# Tuning a minibinder against a DJ-1/PfpI family protein

The target, a DJ-1/PfpI family protein from Actinomycetes (possibly a single domain): MFERGGIVSSVCHGYCGLLNTRLSDGSYLIAGRKMTGFAWQEEVLARVDKLVPYNAEEEAKARGALYEKAKLPFVSYAVVDGNLVTGQNPGSAKETAEKVAELL

The starting binder, 65 residues long: RKRVYIRQLNERPYGSEDQRELRERAFLTSLALVRALAERLGPDHVEVERRLDDDGVLEFVLDVN

Folding the sequences together gives this model.
Amino acid sequence: MFERGGIVSSVCHGYCGLLNTRLSDGSYLIAGRKMTGFAWQEEVLARVDKLVPYNAEEEAKARGALYEKAKLPFVSYAVVDGNLVTGQNPGSAKETAEKVAELL
Amino acid sequence: RKRVYIRQLNERPYGSEDQRELRERAFLTSLALVRALAERLGPDHVEVERRLDDDGVLEFVLDVN
């Protein structure tokens, strides 16, 4: 996983795939790391809040992530913390890709 | 070689029939990230594989040459 080397990235709901990733010492990969992902406000505005099984923004924070989001929903926003590069929403895909490319 | 792991929405607990459209949109959004990165790097320099990791998380794995 994280200790595989390389860059770890997600965009939008993809950060759900980061929530339970653990390091070899048992701690969460996202603990203490700056990151973003689809905000709860965006889930509500997109009318999927009753379809999702959990509040991913709160689950990330509960695991110790330093979750960040743009002031306005659906605005392009990407966060870099070392080799972890995350984009908030679908419109963030290009910016996220640009930041990943800068690390390569 | 450099690698990029792009994590995706887990099918569990997002596997219900009423979540199909959500899963499809999440997949297309992650694919947009993959495509944007491959275009930025030059598609001839990137190999892409989609796989399930040992913990059951779907991801795109990009090998950059």

The binder's first strand pairs with the backbone of target I7 and S9. Its helix lies against target V11 and a largely nonpolar surface running from target P90 to L104, while the loop between strand and helix reaches target C16, V52, P53 and Y54.

All structures and outcomes here are computed, not measured. Each design makes substitutions in the incumbent, the best binder so far, and these carry forward only if the design replaces it. Residues belong to the binder unless marked as the target's.

## Design 1

What do R3K, I6Q and L9F do to binding?

Prediction: They impair it severely. K3 keeps the backbone hydrogen bond to target I7, Q6 gains a hydrogen bond to target S9, and F9 reaches target H13 as well as C16. These added contacts do not explain the loss.

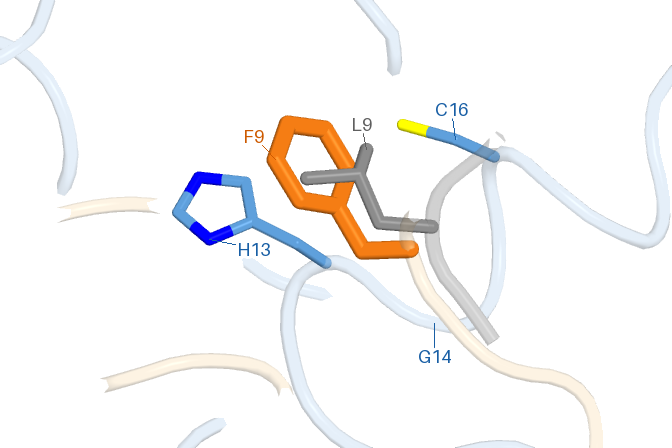
L9F near target H13, G14 and C16, with the old side chain gray, the new one orange and target residues blue. The close-ups each come from a single predicted structure, whose polar contacts are dashed; some don't hold up in repeat predictions, and the text doesn't count them.

## Design 2

True or false: with Y5S and T29L, the binder no longer binds as well as the incumbent?

Prediction: True, it binds far less well. S5 preserves the strand pairing but loses the tyrosine's contact with target R4. L29 trades target V11 for C12 while staying against target P90. Either lost contact could contribute.

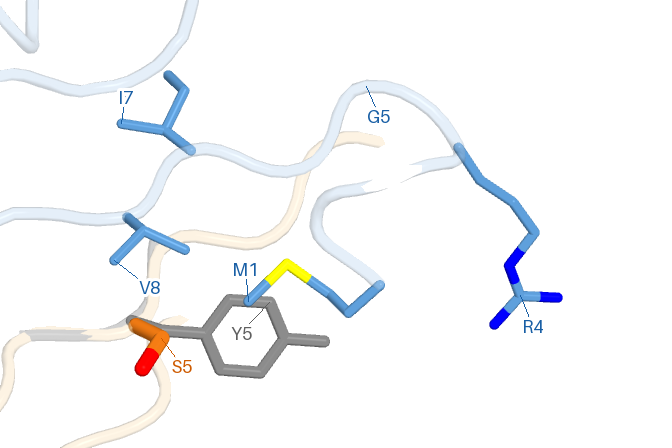
Y5S beside target R4, I7 and V8.

## Design 3

Does the variant with Y5W, I6P and Y14L gain or lose affinity?

Prediction: It loses a great deal. The binder shifts position, W5 no longer pairs with target I7 and S9, and L14 gives up the tyrosine's hold on target C16, V52, P53 and Y54. P6 now meets target C16. Proline lacks a backbone NH and fits strands poorly, so it may help undo the pairing.

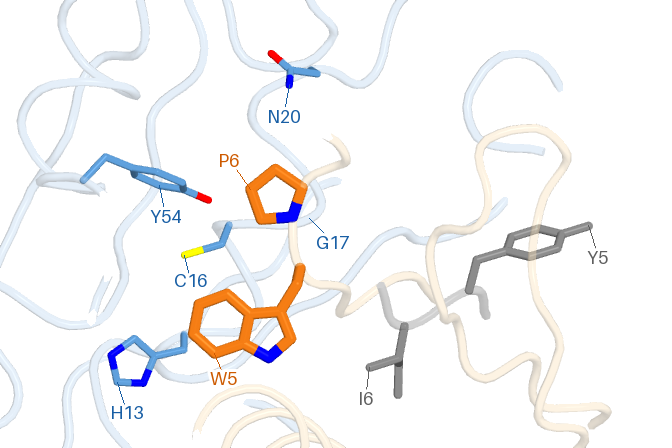
Y5W and I6P near target C16, G17 and Y54, with the old binder laid onto the new pose.

## Design 4

Do K2M, V4L and P13F improve binding?

Prediction: No, they make it worse. M2 and F13 keep their predecessors' partners. V4 nestles among target I7, V100 and L104, whereas L4 retains only target V100, suggesting that the compact, strand-favoring valine fits better.

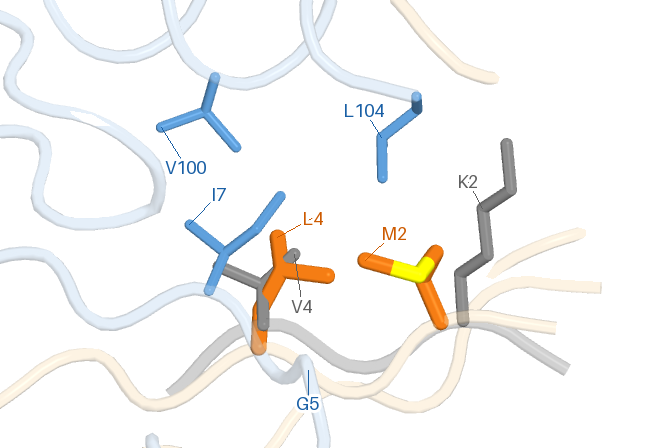
V4L and K2M near target I7, V100 and L104.

## Design 5

How do L33P, L37M and L41R affect binding?

Prediction: They weaken it greatly. P33 keeps target V11 but loses target A93, T96 and A97, and proline may also distort the binder's helix. M37 preserves the leucine's contacts, while R41 stays against target L104 and hydrogen-bonds to the backbone of target A101. Proline is the likeliest cause, though it is not tested alone.

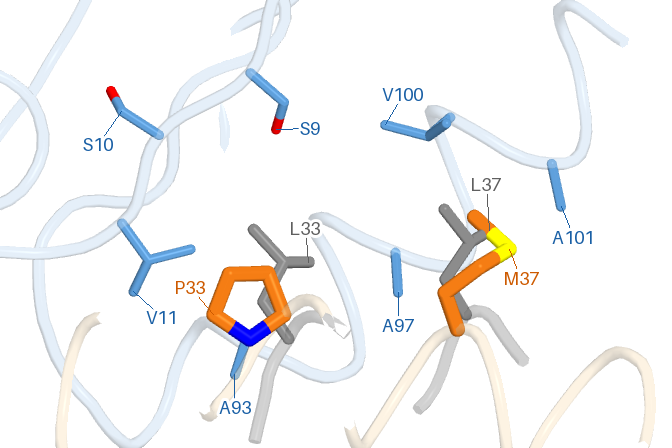
L33P and L37M facing target V11, A93, A97, V100 and A101.

## Design 6

True or false: L33M and E59N leave the binder weaker than the incumbent?

Prediction: False; it binds about as well, and the incumbent stays. Flexible, nonpolar M33 covers target V11, A93, T96 and A97 just as leucine does. N59 loses the salt bridge to target R4, so that pairing appears dispensable, unless methionine offsets its loss.

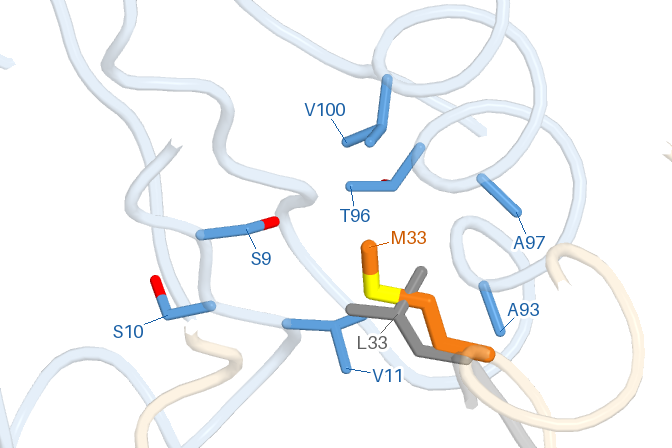
L33M among target V11, A93, T96 and A97.

## Design 7

Is affinity gained or lost with I6T and Q8H?

Prediction: It is lost, by a wide margin. Before and after, position 6 only grazes target S9, and position 8 only grazes target G14 and G17. The contacts offer no explanation.

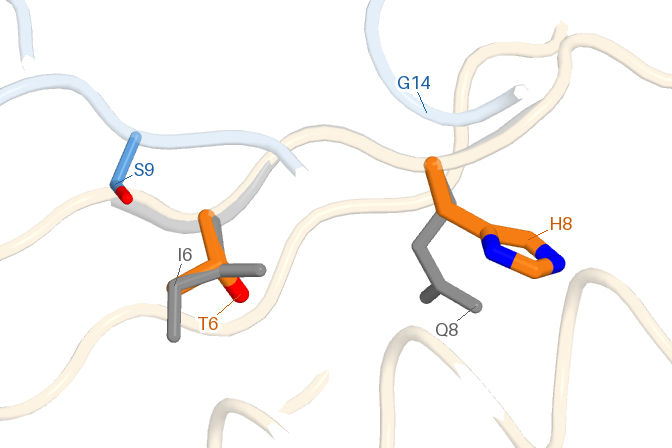
Q8H and I6T near target S9 and G14.

## Design 8

Do K2R, R7Y and L33V strengthen binding?

Prediction: No, they are roughly neutral and are not kept. R2 still rests on target L104, and the smaller V33 loses target T96. Y7 gives up hydrogen bonds to target G17 and T21, but adds contact with target V8 and removes a positive charge near target R4. These effects may cancel.

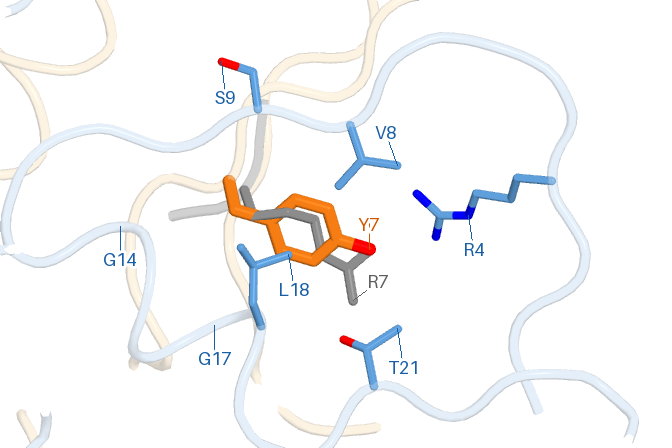
R7Y among target R4, V8, G17, L18 and T21.

## Design 9

What effect do R1H and K2R have on binding?

Prediction: They enhance it, and this design becomes the incumbent. Position 1 has no lasting target contact with either residue, and R2 lies against target L104 as the lysine does, so their contacts leave the gain unexplained. Both substitutions carry forward.

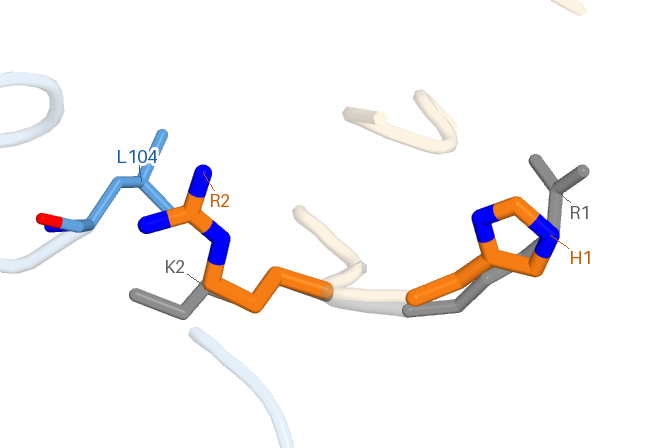
K2R and R1H with target L104.

## Design 10

True or false: with D18H, L33T and R51Q, binding falls short of the incumbent's?

Prediction: True, it is weaker. H18 remains at the fringe of target L51, and Q51 removes a like charge near target R4. T33 keeps target V11 but loses target T96 and A97. A short, polar side chain probably covers this patch less well than leucine.

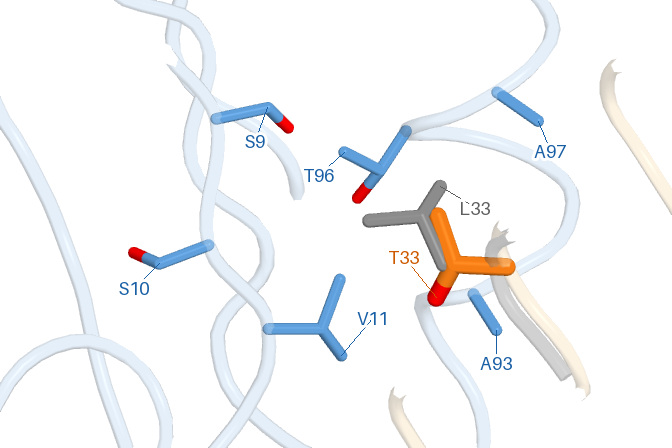
L33T facing target V11, A93, T96 and A97.

## Design 11

Does the variant with R2T, L22H and E59W gain or lose affinity?

Prediction: It loses affinity sharply. T2 keeps target L104, and H22 touches target H13 and V52 as well as V48. W59 exchanges the salt bridge with target R4 for contacts with target M1, V8 and L18. Meanwhile R7 loses its hydrogen bond to target T21, perhaps crowded by the tryptophan.

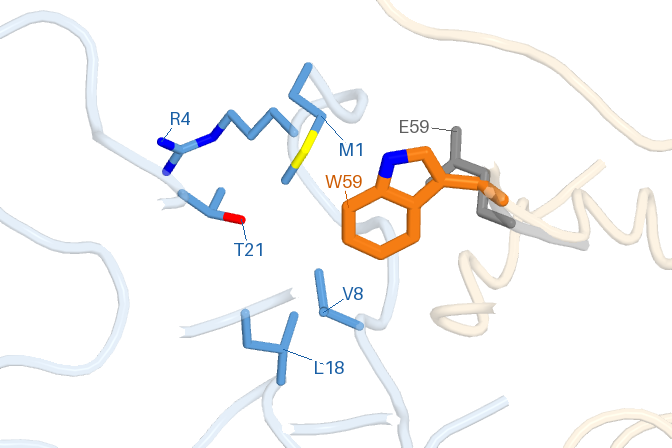
E59W near target M1, R4, V8, L18 and T21.

## Design 12

Do R2L, L9T and A36F improve binding?

Prediction: No, they worsen it. L2 stays on target L104, and F36 gains packing against target A93 and K94. However, T9 only brushes target H13 and C16, where leucine sits closely, and Y14 loses target C16 and Y54. A looser loop may outweigh the added helix contact.

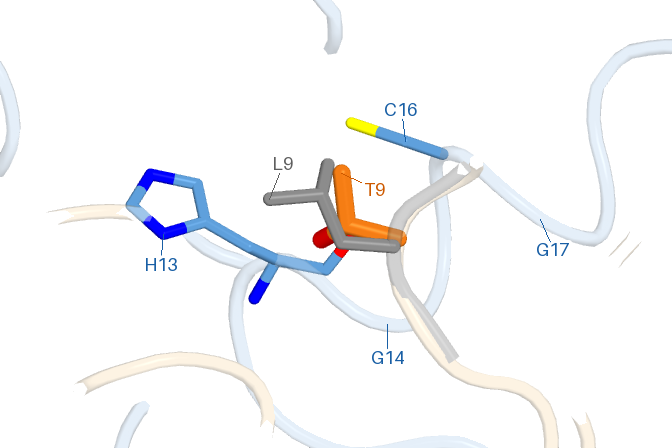
L9T beside target H13, G14, C16 and G17.

## Design 13

What happens to binding with L33F and L41G?

Prediction: It becomes much weaker. F33 adds target S9 and V100 to the leucine's partners, but nearby L37 loses target A97. G41 has no side chain to cover target A101 and L104, and glycine tends to destabilize helices. Too much bulk at 33 or too little at 41 could be responsible.

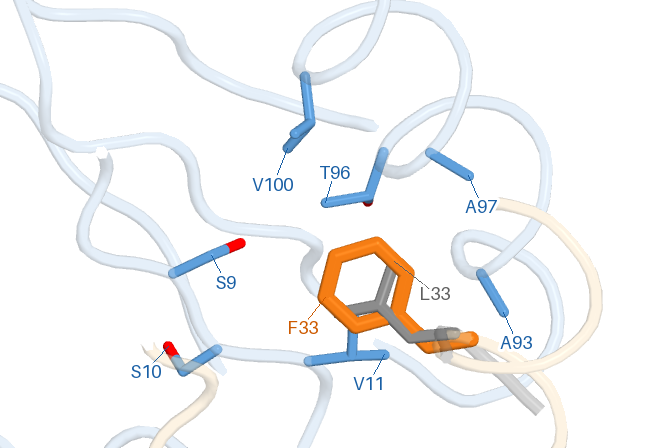
L33F among target S9, V11, T96, A97 and V100.

## Design 14

True or false: with I6L and R7A, the binder holds the target less well than the incumbent does?

Prediction: True, binding declines. L6 gains contact with target S9 and S10. A7 keeps its backbone pairing and still touches target G17 and L18, but loses the hydrogen bonds to target G17 and T21. Tyrosine also lacks those bonds in the neutral design 8, so reduced size may matter more here.

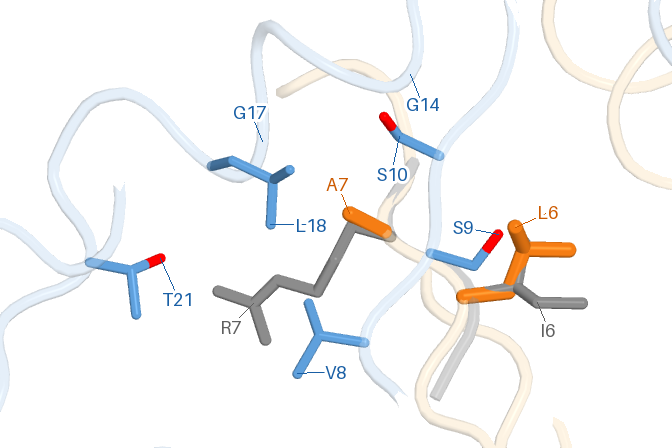
R7A and I6L near target S9, S10, G17, L18 and T21.

## Design 15

Does affinity rise or fall with Y14W, D18E and S30H?

Prediction: It falls. W14 keeps the tyrosine's partners, adds target H13 and hydrogen-bonds to target Y54. H30 gains a hydrogen bond to the backbone of target V11, and E18 still only skims target L51. The richer contacts do not account for the result.

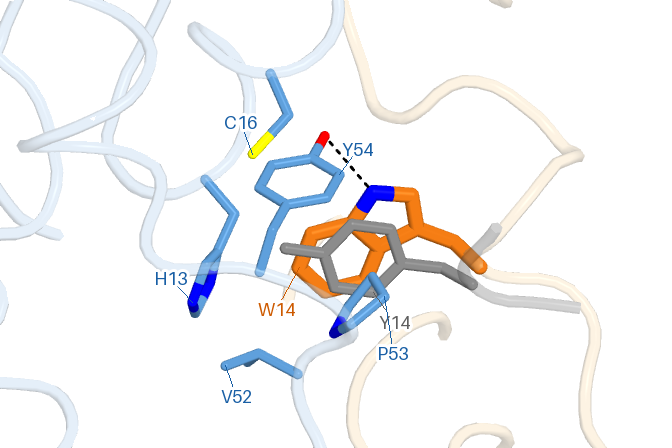
Y14W among target H13, C16, V52, P53 and Y54.

## Design 16

Is binding improved by V4T, L9Y and R51E?

Prediction: No, it is far worse. T4 resembles valine in shape but brings a hydroxyl to a nonpolar site, keeping target I7 while losing target V100 and L104, a plausible cost. Y9 retains target H13 and C16. E51 removes the like charge near target R4 without forming a salt bridge.

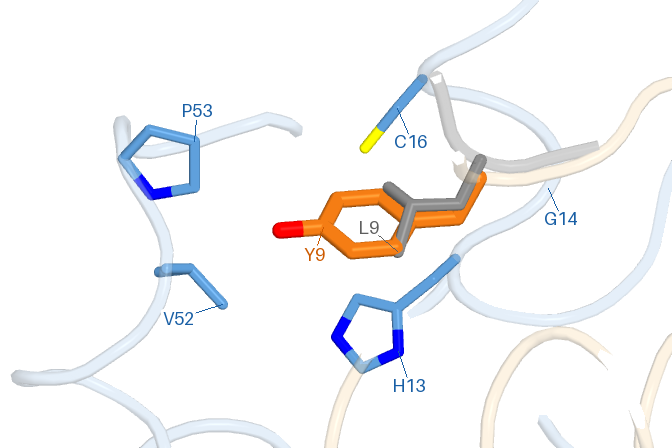
L9Y near target H13, C16, V52 and P53.

## Design 17

What do Q8M, L33M and E59Q do to binding?

Prediction: They enhance it, and all three pass into the new incumbent. M33 reaches target A93 in addition to V11, T96 and A97. M8 remains peripheral near target G14 and G17, and Q59 drops the salt bridge to target R4. Elsewhere, R3 gains a salt bridge with target E3, and R2 hydrogen-bonds to the backbone of target L103. L33M also appears in the neutral design 6, so it cannot take sole credit.

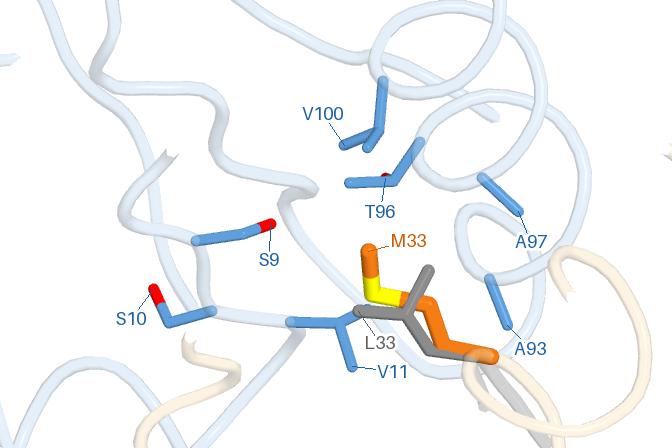
L33M facing target V11, A93, T96 and A97.

## Design 18

True or false: with Y5Q, L9V and P13I, the binder no longer matches the incumbent?

Prediction: True, it binds much less well. Q5 keeps the strand pairing and touches target M1, but loses the tyrosine's contact with target F2 and hydrogen bond to target E3. V9 moves from target C16 to H13, while I13 keeps target P53 and Y54. The links from R2 to target L103 and R3 to target E3 also vanish, suggesting a less secure strand.

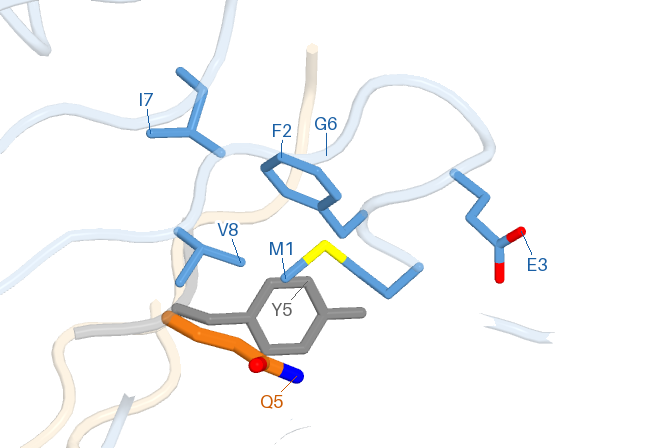
Y5Q beside target M1, F2, E3 and I7.

## Design 19

Do L9P and T29I improve binding?

Prediction: No, they weaken it. P9 leaves target C16 for H13 and G14, while I29 adds target C12 to V11 and P90. Again R2 loses its bond to target L103 and R3 its salt bridge to target E3. These losses may outweigh the extra packing.

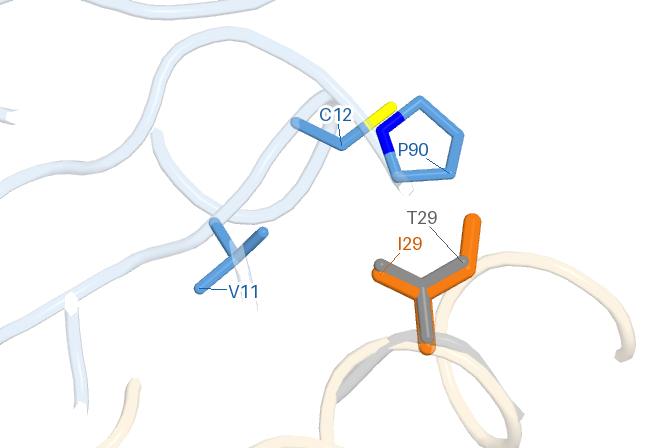
T29I near target V11, C12 and P90.

## Which design is best overall?

Design 17 has the best predicted binding, improving on the start with R1H, K2R, Q8M, L33M and E59Q.

Its sequence: HRRVYIRMLNERPYGSEDQRELRERAFLTSLAMVRALAERLGPDHVEVERRLDDDGVLQFVLDVN

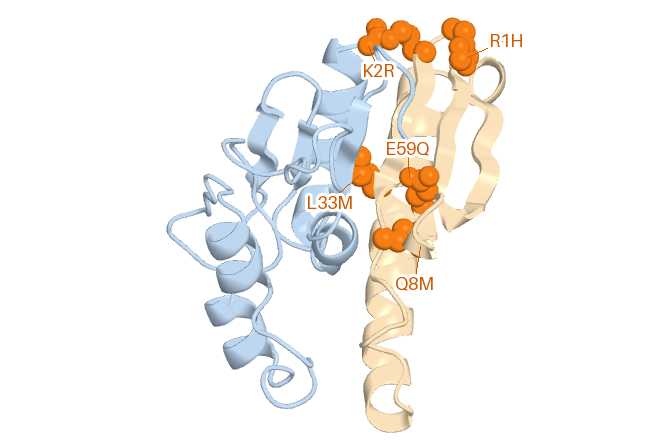
The final complex, with the target pale blue, the binder pale orange and the side chains that differ from the start as orange spheres.

## What does this target want from a binder?

The predictions favor a strand paired with target I7 and S9 and supported by well-fitted side chains: valine at 4 against target I7, V100 and L104, tyrosine at 5 beside the target's first residues, and a large residue at 7 over target G17 and L18. Arginine fills that last role, and tyrosine appears tolerable. In the best model, R2 and R3 add polar links to target L103 and E3, while a salt bridge from position 59 seems unnecessary.

Along the helix, they favor methionine or leucine at 33, between target V11 and the target helix carrying A93 and A97, with L37 and L41 covering the nonpolar surface out to target L104. T29 is retained against target V11 and P90. In the loop, they favor L9 on target C16, with P13 and Y14 over target P53 and Y54.

They disfavor proline within the strand or helix, glycine at 41, and small polar replacements at 4, 5, 9 or 33. Every design that replaces I6 or L9 fares worse, and extra contacts from bulky aromatics do not ensure better predicted binding. Because the substitutions come in groups, each of these preferences remains an inference.